Engineer: A helix-borne phenylalanine stands out at this site on the target, an Lrp/AsnC ligand binding domain-containing protein from Jannaschia. The binder is a nanobody.

The target sequence: MHCVFVQIRCRPGTTYAVADAIVLREIHSELYSTSGEFDLLMKLYIPEGADTGRFINDNLLDIDGIERTFTTITFNTF

The starting nanobody: EVQLLESGGGLVQAGDSLRLSCAASGRTDLVIRMGWFRQAPGKEREFVAAIRWFDDRTYYADSVKGRFTISRDNAKNTVYLQMNSLKPEDTAIYYCAAATFYRAGYPYKEEGYNYWGQGTQVTVSS

Computed backbone of the complex, before any changes:
């Protein structure tokens, strides 16, 4: 499995509901609220056989309140 | 497609131990979680234990905590259920299950699993 980070922008007033949905599905390994343009930062692991973009989209598809995501793919840990 | 093959079931006496195995084959590179469910005669199938692939976090039904241990062998794509201090109420068909997605069916529910084995019978006599 490999690690990615997803920044999530939520509609105003929906951030806690979005975070709860992620937590209940256990999508994330880590999940934080953040300041700035995005509201949540999620760390998750992608199965080696999966398409990264498709996997993330499929796992977030039906969560109401998400306006935009931005995915950072990682290569190494130090 | 993921295929699951359970083994290790049998007839034992109360207080005995038994180890179940589940070998996964096929698209095992898509698996994110595996677990065990059981179905006693005349009852609905219920959650027993699960293990999450990326960090080996384990989940247990309250009825088996402290007695059962789920583990895996990454090299063999195999999950084990070590069942200690067995009781007659543990008598059931034990099913291995696998998930290839994170949606809706968190580790405790059947809806969280999209591949199933045929089951192995465990019978615990008094």
């Amino acid at each position: 499995m490999h690690c990615v980070f997803v920044q999530i922008r939520c509609r105003p007033g929906t951030t806690y509901a979005v975070a709860d949905a992620i937590v209940l599905r256990e999508i994330h390994s880590e999940l934080y609220s953040t300041s700035g343009e995005f509201d949540l930062l999620m760390k998750l692991y992608i199965p080696e056989g999966a398409d990264t973009g498709r996997f993330i989209n499929d796992n977030l598809l039906d969560i109401d309140g998400i306006e935009r995501t931005f995915t950072t793919i990682t290569f190494n840990t130090f | 497609e993921v295929q699951l093959l359970e083994s290790g079931g049998g007839l034992v006496q109360a207080g005995d131990s038994l180890r179940l195995s589940c070998a996964a084959s096929g698209r095992t590179d898509l698996v994110i979680r595996m677990g065990w469910f059981r179905q006693a005669p005349g009852k609905e199938r219920e959650f027993v234990a699960a293990i999450r692939w990326f960090d080996d976090r384990t989940y247990y039904a309250d009825s088996v905590k402290g007695r059962f241990t789920i583990s895996r062998d990454n090299a063999k794509n195999t999950v084990y259920l070590q069942m200690n201090s067995l009781k007659p109420e543990d008598t059931a068909i034990y099913y291995c299950a696998a998930a290839t997605f994170y949606r809706a069916g968190y580790p405790y529910k059947e809806e969280g699993y999209n591949y199933w084995g045929q089951g192995t019978q465990v019978t615990v006599s008094s």

Analyst: That residue is target F55; both chains are numbered sequentially, with no antibody scheme. All structures and binding changes here are computed predictions, not measurements. The starting nanobody has no reliable pose, and each trial is compared with the parent sequence, the best design so far.

Engineer: Trial 1 makes the replacement R27Y in the binder's CDR1. How does it fare?

Analyst: It ranks better and becomes the parent sequence. A credible pose emerges, but Y27 makes no lasting contact with the target, so contacts don't explain the gain.

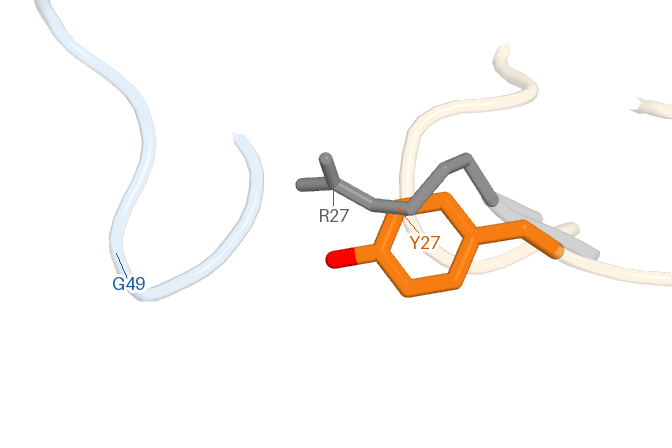
R27Y is shown with target G49, with the old side chain gray, the new one orange and the target blue. In every panel, a dashed line is a polar contact in that particular model; the description keeps to bonds found in a majority of the models.

Engineer: What about trial 2, D29N in CDR1 with Y102F in CDR3?

Analyst: Predicted affinity falls, and the pose becomes uncertain. D29 only grazes target P47, whereas Y102 rests against target D51 and R54 and hydrogen-bonds to the D51 backbone. Losing the hydroxyl may matter, though the replacements aren't separated.

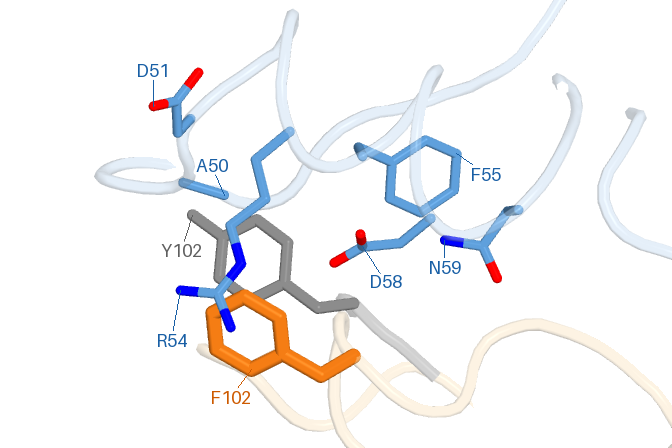
Y102F is shown with target A50, D51, R54, F55, D58 and N59.

Engineer: And trial 3, I32L in CDR1?

Analyst: It scores far below the parent sequence. I32 touches target M1, and shifting its side-chain branch leaves no dependable pose, perhaps through a poorer fit in this background.

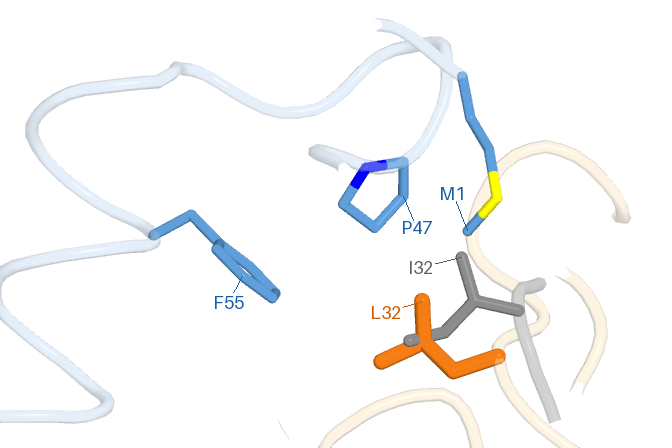
I32L is shown with target M1, P47 and F55.

Engineer: What does F101Q in CDR3 do in trial 4?

Analyst: It is computed to be strongly unfavorable. F101 lies against target I46, P47, A50 and F55, a nonpolar patch suited to a ring. With glutamine as the sole change, the pose is unresolved.

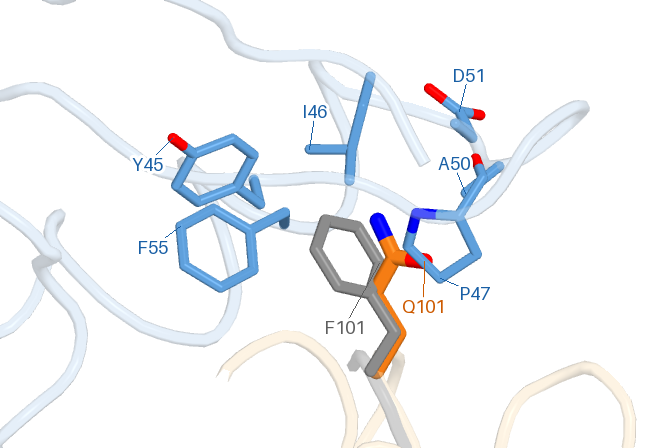
F101Q is laid onto the earlier pose, near target I46, P47, A50 and F55.

Engineer: Trial 5 pairs F101Q with R57K in CDR2. What happens?

Analyst: It ranks worse. The parent sequence has the F101 packing and a salt bridge from R57 to target E26. Lysine keeps the charge, but without a trustworthy pose the bridge's fate is unknown.

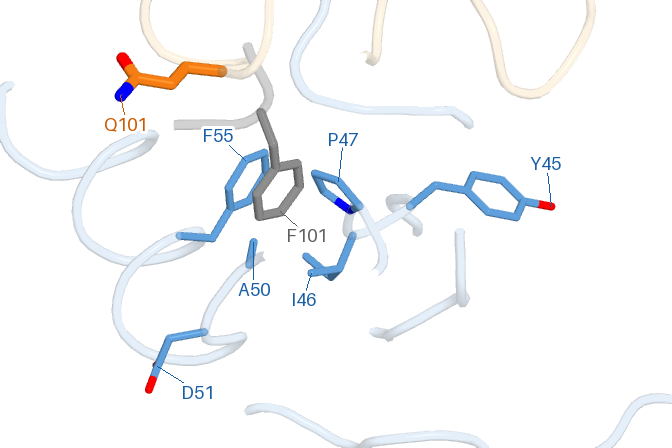
F101Q is shown with target Y45, I46, P47, A50, D51 and F55.

Engineer: And trial 6, F101Q with Y27R?

Analyst: It scores below the parent sequence. Y27 has no stable contact to lose, while the F101 ring is again removed, and the binder's placement is uncertain.

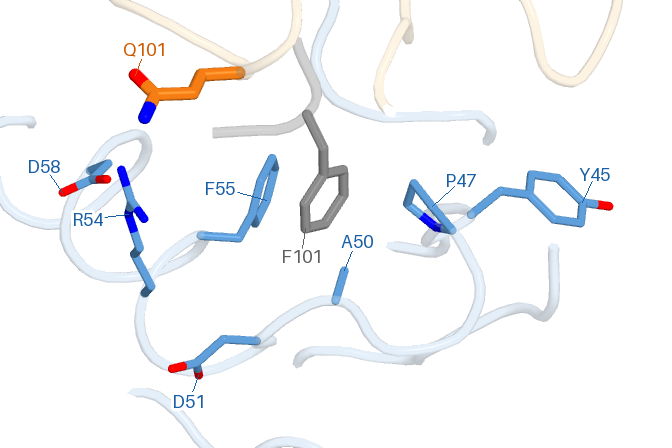
F101Q is overlaid on the earlier pose, near target P47, A50, R54 and F55.

Engineer: Trial 7 pairs F101Q with A99P, also in CDR3. What happens?

Analyst: Predicted affinity rises sharply, and both replacements join the parent sequence. Q101 keeps contact with target P47 and A50, giving up I46 and F55. Binder Y102 gains packing against target A50 and F55, and binder Y59 hydrogen-bonds to target E26, although binder L30 leaves target P47 and binder I32 leaves target M1. Position 99 has no steady contact either way, yet proline is the only difference from trial 4. It may restrain the loop in a shape that suits glutamine.

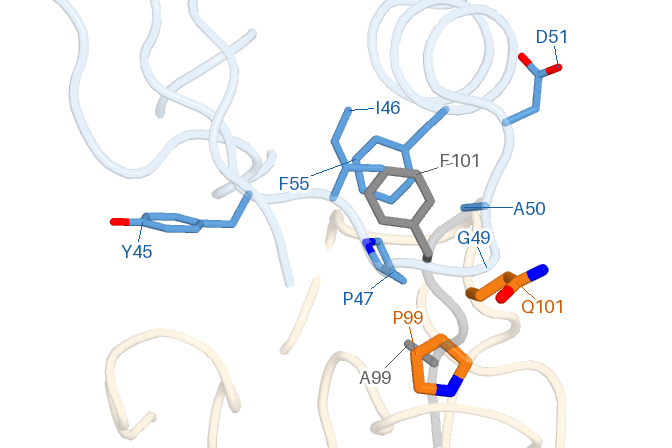
F101Q and A99P are shown with target I46, P47, G49, A50 and F55.

Engineer: How about trial 8, I32S with F54S in CDR2?

Analyst: The pair is computed to be unfavorable. Position 32 trades target P47 and F55 for M1, while position 54 loses target M1 and S29, keeping Y45. Binder A104 picks up target I27, but small polar serines probably cover this surface poorly.

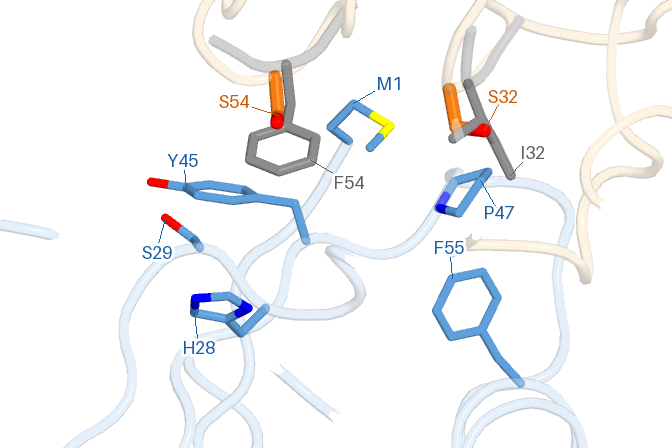
F54S and I32S are shown with target M1, S29, Y45, P47 and F55.

Engineer: What comes of Q101L and Y106D, both in CDR3, in trial 9?

Analyst: The design ranks far worse, with no reliable pose. In the parent sequence, Q101 meets target P47 and A50, and Y106 lies against target R25, hydrogen-bonding through both side chain and backbone. Aspartate could complement that charge but lacks the ring's surface. Either replacement could be responsible.

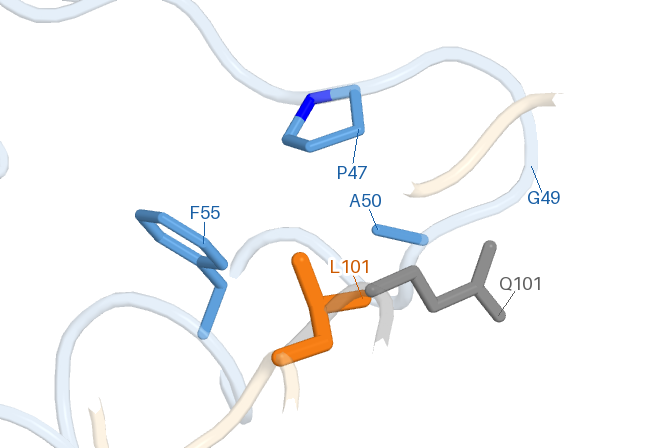
Q101L is shown with target P47, G49, A50 and F55.

Engineer: And trial 10, R52Q and Y59F in CDR2?

Analyst: Predicted affinity falls steeply. R52 hydrogen-bonds to the backbone of target E26 and H28, and Y59 bonds to and rests against E26. Neither new residue holds a contact, though binder L30 regains target P47. Glutamine is probably too short, and phenylalanine lacks the hydroxyl.

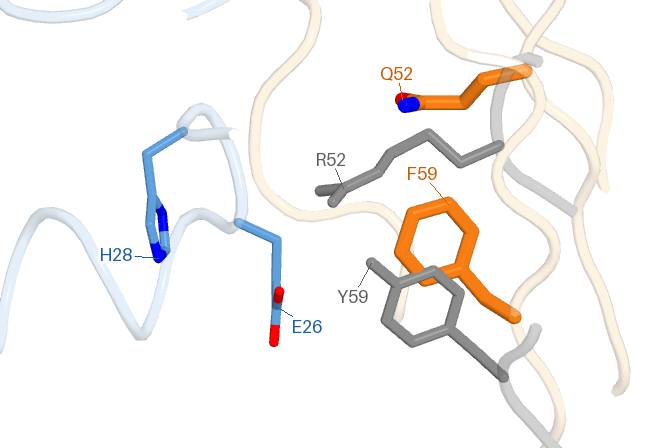
R52Q and Y59F are shown with target E26 and H28.

Engineer: Where does trial 11, I32V with Y102T, land?

Analyst: It scores far below the parent sequence. V32 keeps target P47 but loses F55. T102 retains the backbone hydrogen bond to target N59, but loses the bond to D51 and the packing along A50, D51, R54 and F55. Both side chains seem too small.

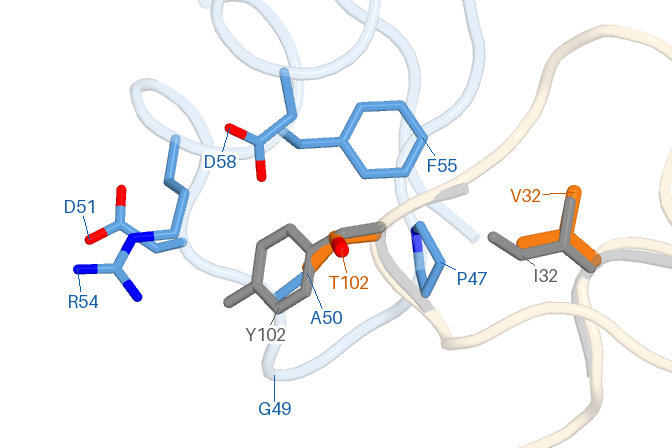
Y102T and I32V are shown with target P47, A50, D51, R54 and F55.

Engineer: What about trial 12, I32L with G105K in CDR3?

Analyst: It ranks better, and both replacements are carried forward. L32 adds target M1 to P47 and F55. Where glycine only brushes the target, K105 forms a salt bridge with target D62, hydrogen-bonds to the D58 backbone and bonds to N59 through its own backbone. It also lies against target R25, despite their like charges. Binder Y106 and Y108 gain packing against target L24, while Y106 loses its side-chain bond to R25. Given trial 3, lysine is the likelier contributor, but the background differs, so that remains an inference.

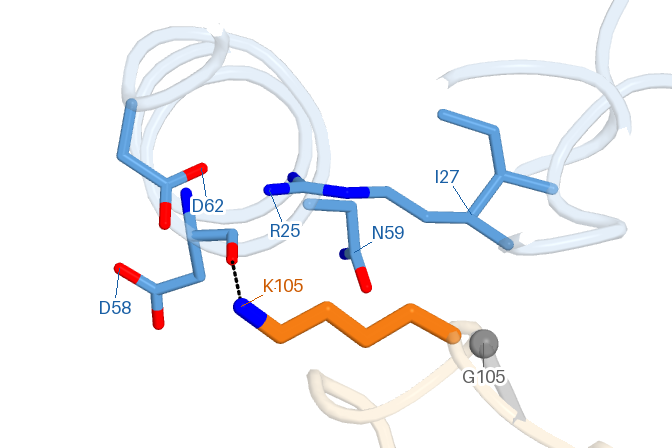
G105K is shown with target R25, I27, D58, N59 and D62.

Engineer: Trial 13 combines R52S and Y102Q. What is the result?

Analyst: It is computed to be highly unfavorable, and the binder sits differently. The R52 bonds to target E26 and H28 give way to a glancing touch on L24, and Q102 meets target Y16 instead of the patch around F55.

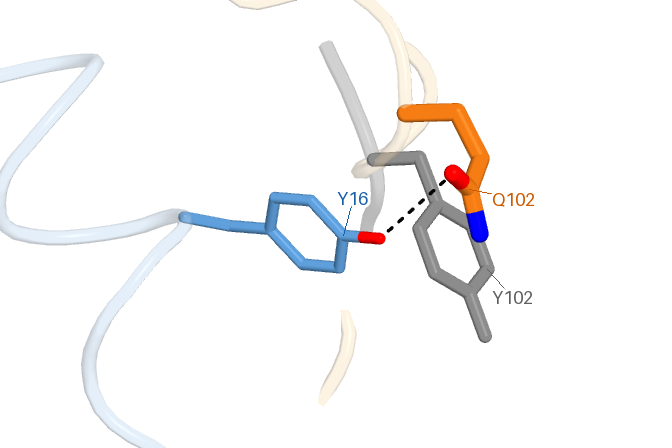
Y102Q is shown with target Y16, with the old binder laid onto the new pose.

Engineer: And Y108I in CDR3, in trial 14?

Analyst: Predicted affinity falls. Y108 leans on target L24 and hydrogen-bonds to its backbone, while isoleucine, shorter and without a hydroxyl, does neither. Binder Y106 recovers its bond to target R25, apparently too little to compensate.

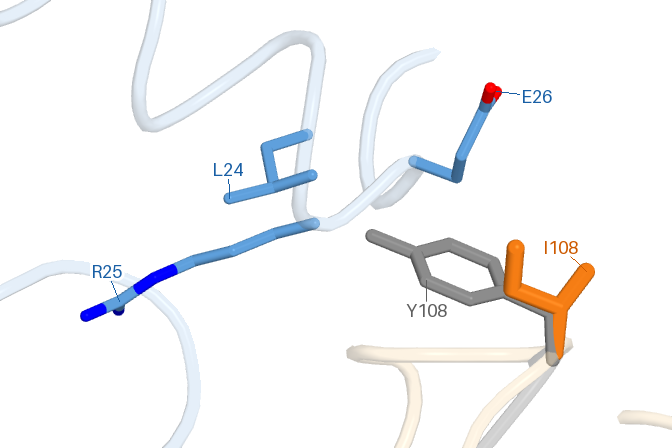
Y108I is shown with target L24, R25 and E26.

Engineer: How does Y102W do in trial 15?

Analyst: It ranks far worse. Tryptophan keeps target R54, F55 and the backbone bond to N59, but loses A50 and D51, including the hydrogen bond. Binder Q101 also leaves target P47. This suggests that tyrosine's shape and hydroxyl matter beyond aromatic bulk.

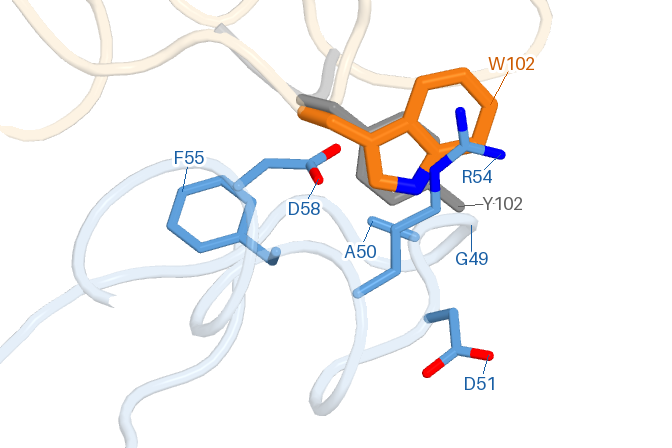
Y102W is shown with target A50, D51, R54 and F55.

Engineer: What of trial 16, Y102I with Y108Q?

Analyst: It scores far below the parent sequence. I102 holds only target F55 and the backbone bond to N59, and Q108 swaps target L24 for a hydrogen bond to E26. Binder Y59, Q101 and Y106 also lose contacts. A salt bridge from binder R103 to target D58 and the restored Y106 bond to target R25 don't appear to offset the missing tyrosines.

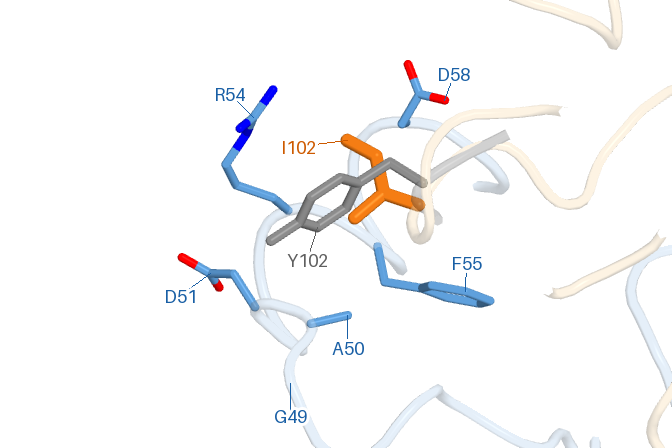
Y102I is shown with target A50, D51, R54, F55 and D58.

Engineer: And trial 17, F54V with A104N in CDR3?

Analyst: Predicted affinity falls sharply. V54 keeps target Y45 but loses M1 and S29. N104 retains alanine's contacts with target F55 and N59 and adds a hydrogen bond to the I27 backbone, while binder Y106 regains its bond to target R25. The lost ring is a plausible cause, as in trial 8, but neither trial isolates it.

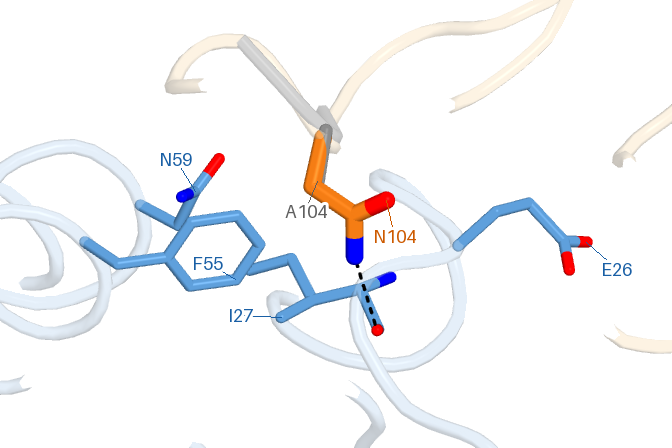
A104N is shown with target E26, I27, F55 and N59.

Engineer: Which design is best overall?

Analyst: The one from trial 12, carrying R27Y, I32L, A99P, F101Q and G105K. It ranks far better than the start, and its interface is predicted with confidence.

Its sequence: EVQLLESGGGLVQAGDSLRLSCAASGYTDLVLRMGWFRQAPGKEREFVAAIRWFDDRTYYADSVKGRFTISRDNAKNTVYLQMNSLKPEDTAIYYCAAPTQYRAKYPYKEEGYNYWGQGTQVTVSS

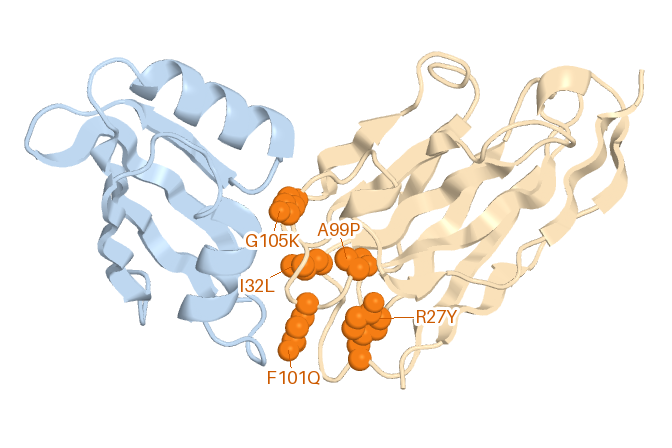
The final complex shows the target in pale blue and the binder in pale orange, with side chains that differ from the start as orange spheres.

Engineer: So what does this target want from a binder?

Analyst: The predictions favor tyrosine at binder position 102, covering target F55 and its neighbors while bonding to the D51 backbone, and tyrosine at 108 against target L24. They favor proline at 99 alongside glutamine at 101, and tyrosine at 27, though P99 and Y27 seem to act indirectly.

With less certainty, because the replacements come in pairs, they favor lysine at 105 reaching target D62, and aromatic rings at 54, over target M1, S29 and Y45, and at 106, against target R25. Around target E26 they prefer long hydrogen-bond donors, the binder's R52, R57 and Y59. Binder position 32 suits a sizable aliphatic side chain, with leucine or isoleucine depending on the background.

They argue against replacing the binder's Y102, even with another aromatic, against introducing Q101 without P99, and against shortening the side chains that cover the nonpolar surface or reach the target's backbone.